# Redesigning a nanobody against a NIPSNAP domain-containing protein

Target, a NIPSNAP domain-containing protein: MKLRILPGKTKEFYEAFAYAPKVFEAEKAAGIITGYSIMTSVNFEGPEKWDVMYVLHFKNMAVLDTSADLAEPIIAKVYGSPEKRAEVLRMRAESTEVVSSELVREIQLKPVP

Starting nanobody, numbered sequentially along the chain: QVQLVESGGGLVQAGGSLRLSCAASGSILFFFEMGWYRQAPGKQRELVAAIFFFFGTTYADSVKGRFTLSRDNAKNTVYLQMNSLKPEDTAVYYCNVWGIRRYWGQGTQVTVSS

Predicted structure:
């Protein structure tokens, strides 16, 4: 997931996205994801600039079919209240846009002799 | 190019139900963040419900408990189940892929008569 922060919305974005590590750690502890990374661009020379990228690791494709339903009760606890969660998700919605979202598979290449 | 097509709107009496659909081409629904918005005449467009993959689902207070988001990844489709409809739910409903603001659907009219 590659995100671009909207003009003038940096503070609001990071206030909302500060919940992401707690969400991802809770999902990892529940076995929904096997790991995650959150990154910023250091130097960018591409057609569409992005500001923040996060990567989630899954064991297999079958987990993806049920992951949102399994995550719901876990996420609810992270925010402390339904009202706080709605506020945080609204702030994210109003502060950023998705540049790209991809599903990728790691491949193993044989070294050339 | 992503295209979003809303459907399932119509005229319904208060207390009734409708199910809206948002179908996408271009296969971006697999890991997208998505929202339903509505706009009544003379009002600003407002968030109705949103799904943030791996962060959860949120609803506007005015629809909480009555509306339910769901998705079918195999069909590249997101649904909004609207129950216990009220006249104040009358609006054009739009789906959008969050953060990809250029991917708005054309909207579907929902009219709730008293």
């Amino acid at each position: 997931m590659k995100l671009r922060i909207l003009p003038g919305k940096t503070k609001e974005f990071y206030e909302a996205f500060a919940y992401a590590p707690k969400v991802f750690e809770a999902e990892k502890a529940a076995g929904i994801i096997t790991g995650y990374s959150i990154m910023t661009s250091v130097n960018f020379e591409g057609p569409e600039k992005w500001d923040v990228m996060y990567v989630l690791h899954f064991k297999n494709m079958a987990v993806l079919d049920t992951s949102a339903d399994l995550a719901e009760p876990i996420i609810a606890k992270v925010y402390g209240s339904p009202e706080k969660r709605a506020e945080v998700l609204r702030m994210r919605a109003e502060s950023t846009e998705v540049v790209s979202s991809e599903l990728v598979r790691e491949i193993q290449l044989k070294p050339v002799p | 190019q992503v295209q979003l097509v809303e459907s399932g709107g119509g005229l319904v009496q208060a207390g009734g139900s409708l199910r809206l659909s948002c179908a996408a081409s271009g296969s971006i629904l697999f890991f997208f963040e998505m929202g339903w918005y509505r706009q009544a005449p003379g009002k600003q467009r407002e968030l109705v419900a949103a799904i943030f993959f791996f962060f959860g689902t949120t609803y506007a207070d005015s629809v909480k408990g009555r509306f339910t988001l769901s998705r079918d990844n195999a069909k590249n489709t997101v649904y909004l189940q609207m129950n216990s409809l009220k006249p104040e739910d009358t609006a054009v409903y739009y789906c959008n892929v969050w953060g990809i603001r250029r991917y708005w659907g054309q909207g579907t009219q929902v009219t709730v008569s008293s």

All structures and binding effects here are model predictions, and experiments might show something different.

## Phe52 to Glu and Phe55 to Tyr

In the binder's CDR2 loop, Phe52 rests on target Leu89, Arg92 and Ala93, while Phe55 sits among target Ala20, Val23, Phe24, Tyr54 and Arg92. The variant comes out far behind in the prediction. It has no reliable placement, perhaps because both replacements bring polar groups into largely nonpolar surroundings.

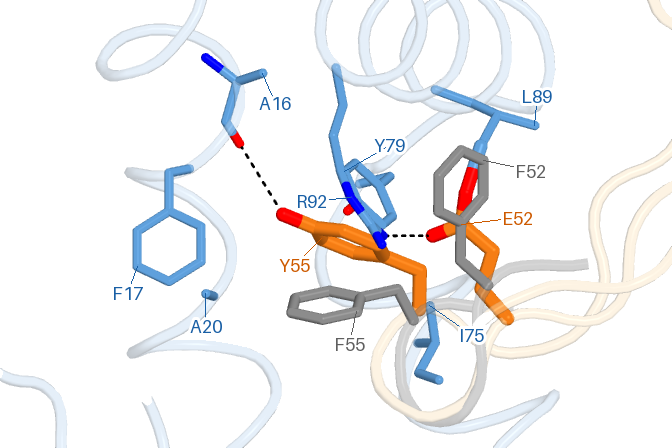
Phe52 to Glu and Phe55 to Tyr near target Ala20, Leu89 and Arg92, with old side chains gray, new ones orange and target residues blue. The close-ups each come from a single predicted structure, whose polar contacts are dashed; the text goes by what most predictions agree on, which may be fewer bonds.

## Phe55 to Tyr and Ile100 to Arg

The same tyrosine now accompanies a replacement of CDR3's Ile100, which only grazes target Val98. Predicted binding is weaker, so the starting design remains the parent sequence. No dependable complex emerges to show which replacement is responsible.

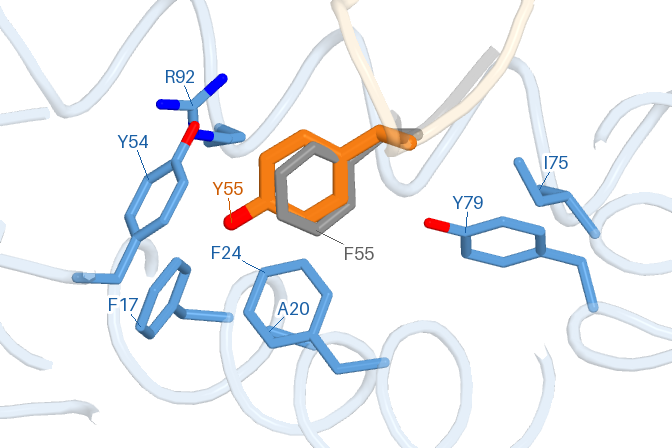
Phe55 to Tyr among target Phe17, Phe24 and Tyr54.

## Glu33 to Pro and Ile100 to Arg

Glu33, in CDR1, touches target Met1 and forms a salt bridge with target Arg92; Ile100 has just its glancing contact. This pair comes out ahead in the prediction and becomes the parent sequence.

Pro33 lies against target Val98. Arg100 makes a backbone-to-backbone hydrogen bond with that valine and a salt bridge with target Glu48, despite the nearby positive charge of target Arg4. Binder Phe32 also meets Val98. A better grip on this strand plausibly outweighs the lost salt bridge, though neither replacement can be credited alone.

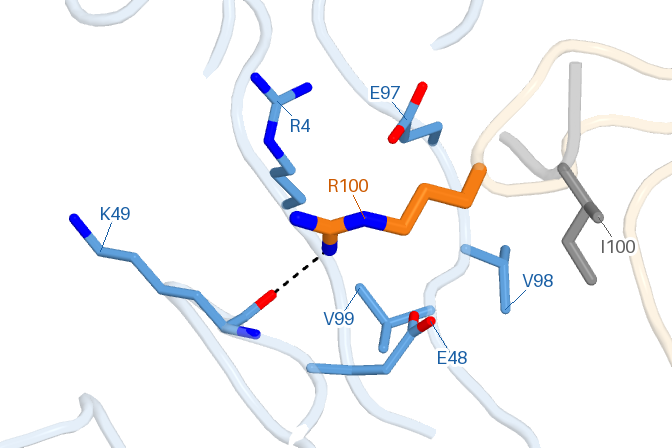
Ile100 to Arg near target Arg4, Glu48 and Val98.

## Phe54 to Pro and Trp98 to Gln

CDR2's Phe54 spans target Glu27, Leu56, Phe58, Ser67, Ala68 and Ala71. CDR3's Trp98 leans on target Ala93 and hydrogen-bonds to the backbone there and at Val98. The variant is predicted to bind more weakly.

The binder shifts, Pro54 reaches only target Phe24, Glu27 and Leu56, and Gln98 merely skims the surface. Losing either aromatic side chain could contribute.

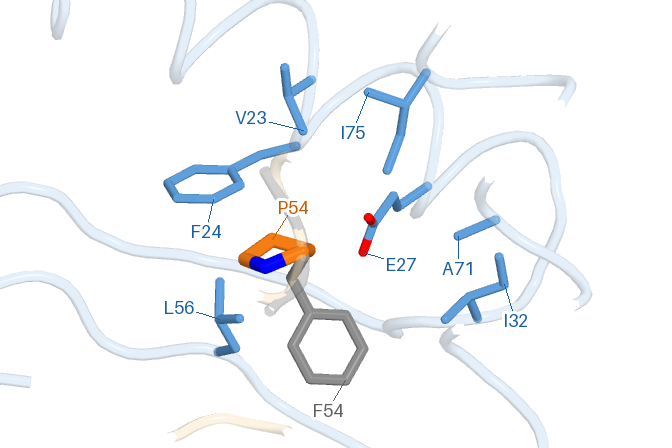
Phe54 to Pro beside target Phe24, Glu27 and Leu56.

## Phe55 to Tyr

In the parent sequence, Phe55 nestles among target Phe17, Ala20, Phe24, Tyr54 and Arg92. Tyrosine alone leaves the design far behind in the prediction, without a trustworthy bound structure. The only addition is a hydroxyl, suggesting that this pocket lacks room or a hydrogen-bond partner for it.

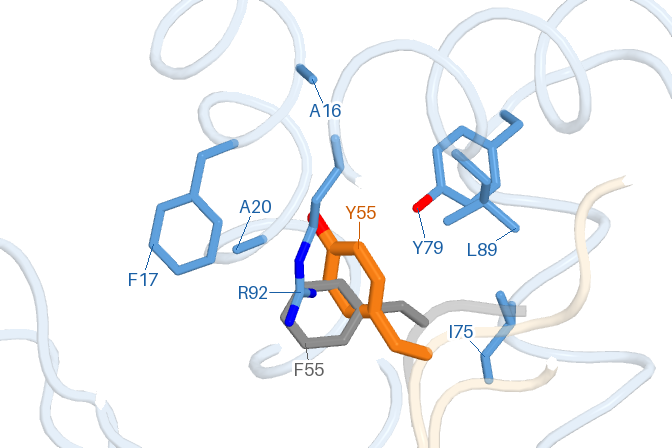
Phe55 to Tyr near target Phe17, Ala20 and Arg92.

## Gly56 to Arg

Gly56, in CDR2, brushes target Glu72, Ile75 and Leu89. With arginine, the nanobody is predicted to bind much more weakly and cannot be placed confidently. A long side chain may not fit between these helices, or the loop may need glycine's backbone freedom.

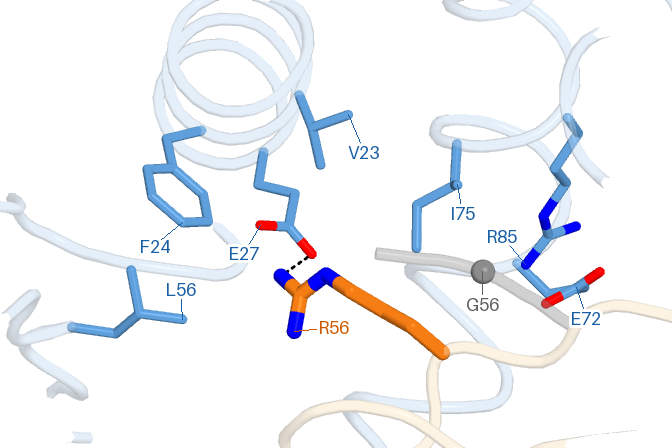
Gly56 to Arg near target Glu72, Ile75 and Arg85.

## Phe32 to Gln and Arg101 to Asn

CDR1's Phe32 covers target Val98, Ser100 and Ser101, while CDR3's Arg101 scarcely reaches target Glu97. The prediction is about level, and the parent sequence stays. Gln32 keeps only a faint contact with Val98, and Asn101 remains peripheral. The ring may be dispensable, unless the two replacements offset each other.

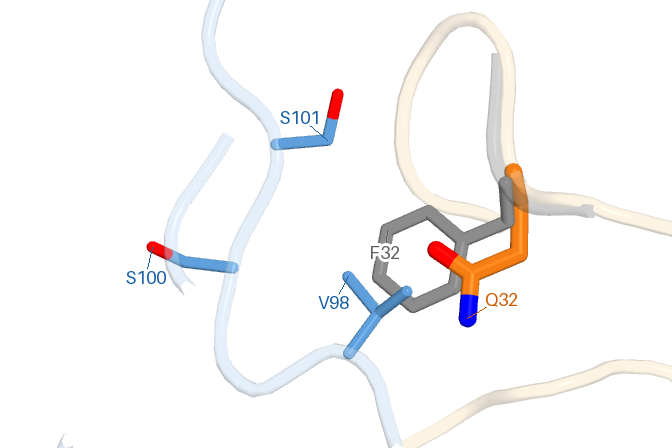
Phe32 to Gln beside target Val98, Ser100 and Ser101.

## Phe55 to Leu

Leucine replaces the binder ring held by target Phe17, Phe24 and their neighbors. Predicted binding is essentially unchanged, and Phe55 is retained. Leu55 touches target Ala20, Val23, Phe24 and Tyr54 and preserves a backbone hydrogen bond to target Tyr79. Set beside tyrosine, this suggests that nonpolar fit matters more here than aromaticity.

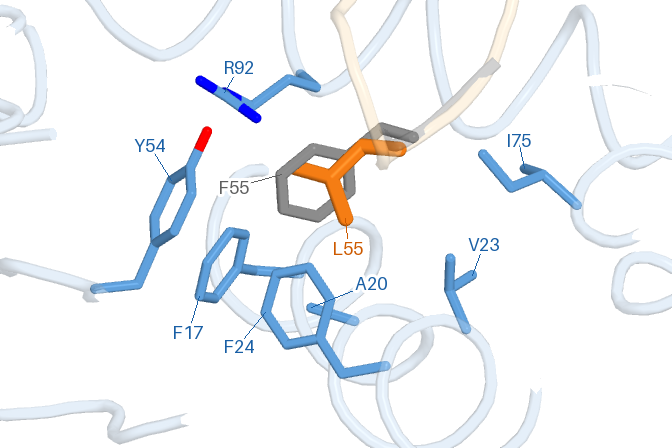
Phe55 to Leu among target Ala20, Val23, Phe24 and Tyr54.

## Thr58 to Phe

The binder's Thr58, in CDR2, contacts only target Leu89. This variant is predicted to bind more tightly and is carried forward. The new ring reaches target Ala86, Leu89 and Arg90, probably burying enough of that helix face to outweigh a lost hydrogen bond between binder Thr57 and target Glu72.

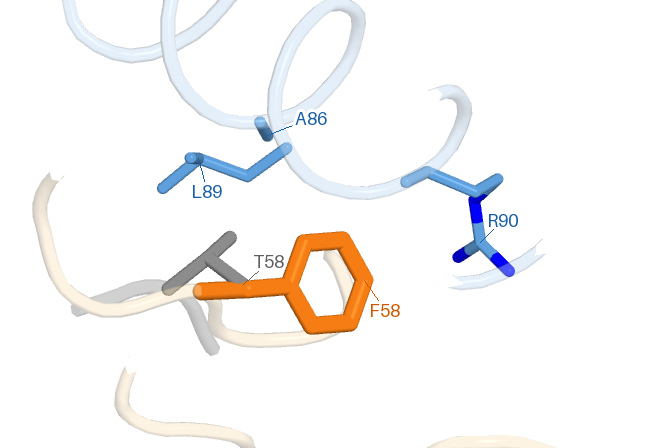
Thr58 to Phe against target Ala86, Leu89 and Arg90.

## Phe52 to Glu and Gly56 to Arg

Binder Phe52 now rests on target Arg92 and Ala93, and Gly56 still grazes target Glu72, Ile75 and Leu89. The variant falls far behind in the prediction, with no convincing docked arrangement. Arg56 was already damaging alone, so the effect of Glu52 remains unclear.

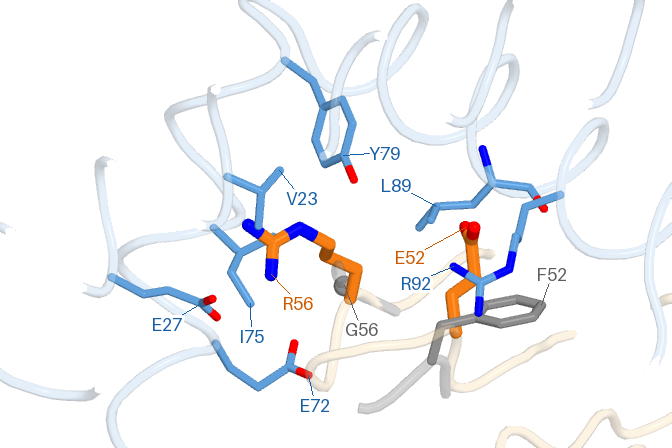
Phe52 to Glu and Gly56 to Arg, overlaid on the earlier design's pose, near target Glu72, Ile75 and Arg92.

## Arg101 to Gly

Binder Arg101 has no consistent target contact at this stage. Glycine comes out ahead in the prediction and joins the parent sequence. Gly101 only brushes target Glu97, so the contacts do not explain the gain.

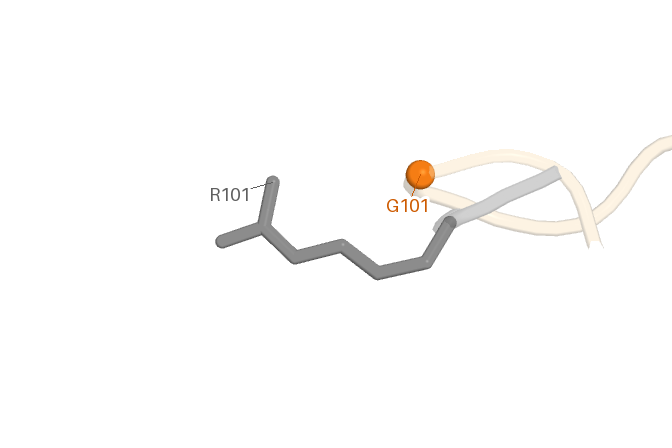
Arg101 to Gly, with no target residue near enough to draw.

## Phe32 to Val and Phe58 to Ile

Binder Phe32 lies across target Val98, Ser100 and Ser101, and binder Phe58 across target Ala86, Leu89 and Arg90. Much weaker binding is predicted for the pair.

Val32 keeps only Val98, while Ile58 retains all three partners. Elsewhere, binder Pro33, Phe54 and framework Asn73 lose packing against target Val98, Ala71 and Asp65, respectively. The smaller, branched side chains may loosen the wider interface, but their effects cannot be separated.

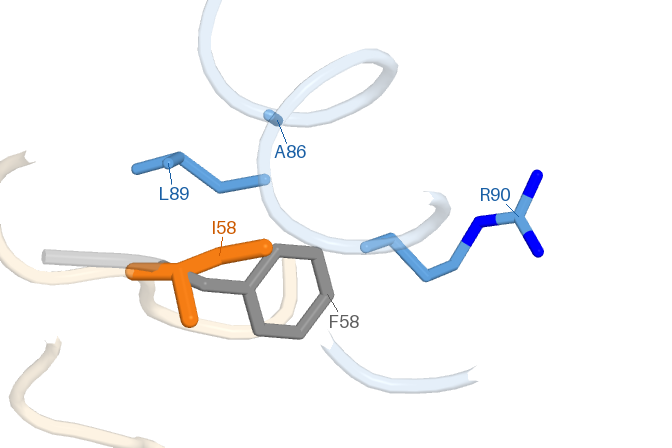
Phe58 to Ile beside target Ala86, Leu89 and Arg90.

## Phe54 to Pro

Binder Phe54 bridges target Glu27, Leu56 and Phe58 and the helix bearing Ser67, Ala68 and Ala71. Proline on its own comes out behind in the prediction. It touches target Phe24, Glu27 and Leu56 but misses that helix, and binder Asn73 loses target Asp65. Binder Phe53 takes over some vacated contacts, apparently without making up for the missing aromatic ring.

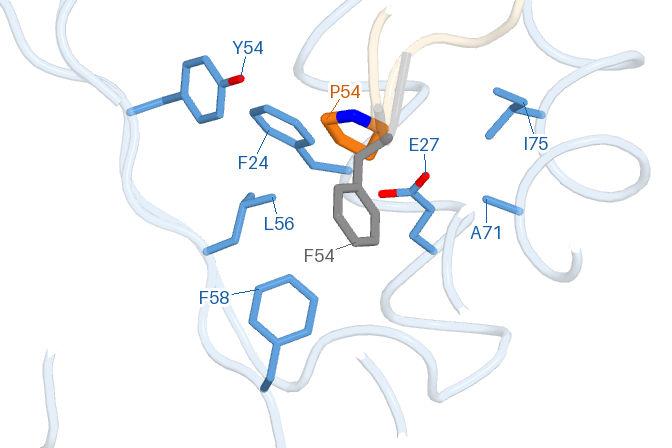
Phe54 to Pro near target Phe24, Leu56 and Ala71.

## Gly56 to Ile

A hydrophobic side chain goes where binder Gly56 skims target Glu72, Ile75 and Leu89. Predicted binding weakens sharply, and no reliable complex results. Since isoleucine shares arginine's fate, bulk or backbone geometry is a likelier cause than charge.

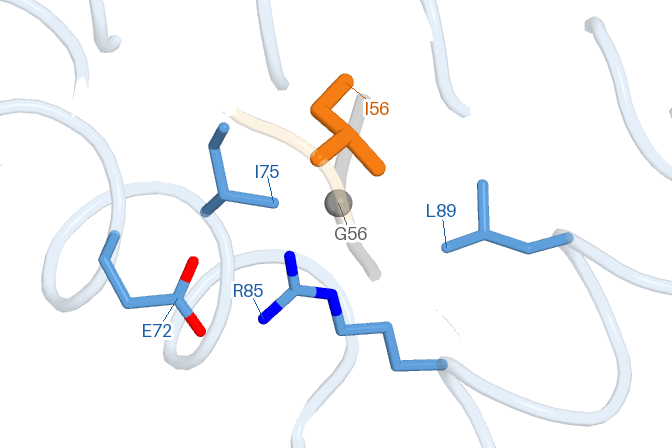
Gly56 to Ile among target Glu72, Ile75 and Leu89.

## Phe52 to Asp and Gly56 to Asp

Aspartates replace the binder ring on target Arg92 and Ala93 and the glycine beside target Glu72. The prediction puts this variant far behind, with its placement uncertain. Lost packing, crowding or repulsion from Glu72 could each contribute.

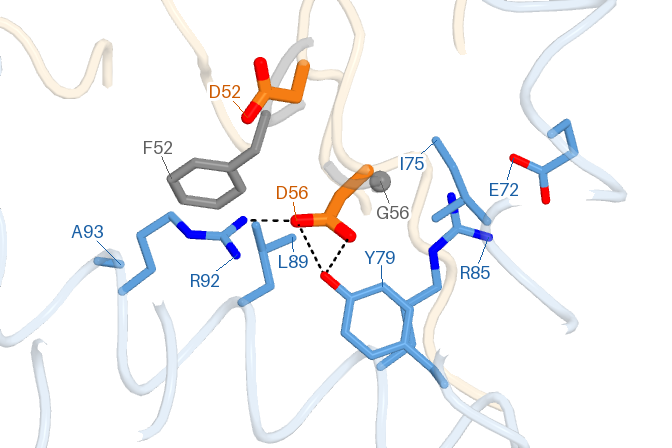
Phe52 to Asp and Gly56 to Asp near target Glu72, Arg92 and Ala93.

## Trp98 to Phe

Binder Trp98 presses against target Ala93 and hydrogen-bonds to its backbone. The phenylalanine variant is predicted to bind more weakly and is dropped. Phe98 keeps the packing and a backbone bond to target Val98, but the hydrogen bond to Ala93 disappears, as does binder Arg100's bond to Val98. Tryptophan's ring NH, which phenylalanine lacks, probably matters.

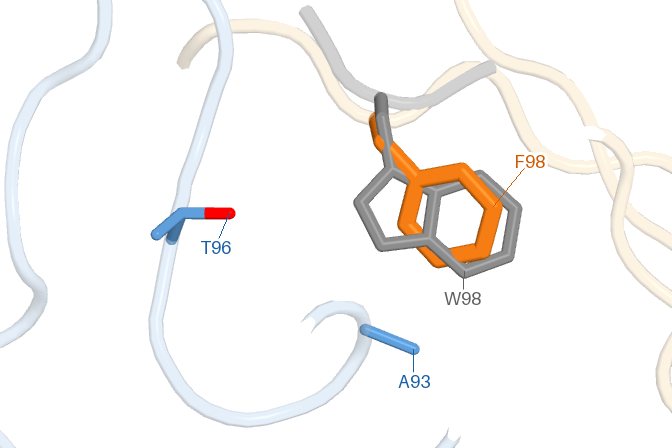
Trp98 to Phe beside target Ala93 and Thr96.

## The final design

The best design combines Glu33 to Pro, Thr58 to Phe, Ile100 to Arg and Arg101 to Gly. It comes out far ahead of the start in the prediction, with a confidently modelled interface.

Final sequence: QVQLVESGGGLVQAGGSLRLSCAASGSILFFFPMGWYRQAPGKQRELVAAIFFFFGTFYADSVKGRFTLSRDNAKNTVYLQMNSLKPEDTAVYYCNVWGRGRYWGQGTQVTVSS

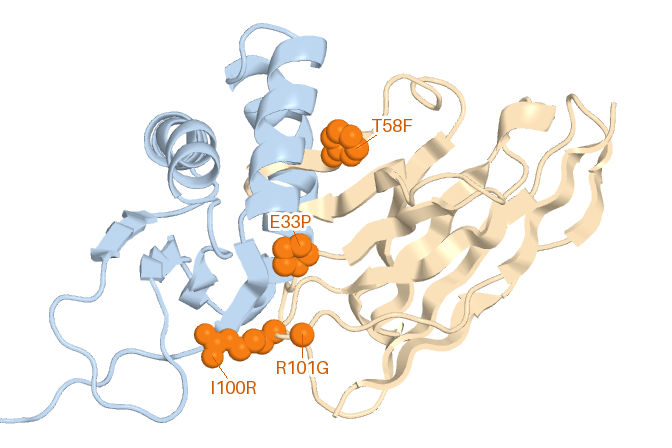
The final complex, with the target pale blue, the binder pale orange and changed side chains as orange spheres.

## What this target wants from a binder

The predictions favor a hydrophobic CDR2: a broad ring at binder position 54, phenylalanine or leucine at 55, and phenylalanine at 58, with glycine kept at 56. Phe52 also contacts the target, though it is never replaced alone.

They also favor holding the strand around target Val98. Binder Phe32 and Pro33 lie against it, Trp98 and Arg100 bond to its backbone, and Trp98 also anchors to target Ala93. Arg100's salt bridge is absent from the final model, so the backbone bond looks more durable. Nearby, binder Phe30 and Phe31 cover target Leu64, and glycine is preferred to arginine at binder position 101 for unclear reasons.

In the binder, the predictions argue against proline at 54, tyrosine at 55, added bulk at 56, phenylalanine at 98, and shrinking the rings at 32 and 58 together.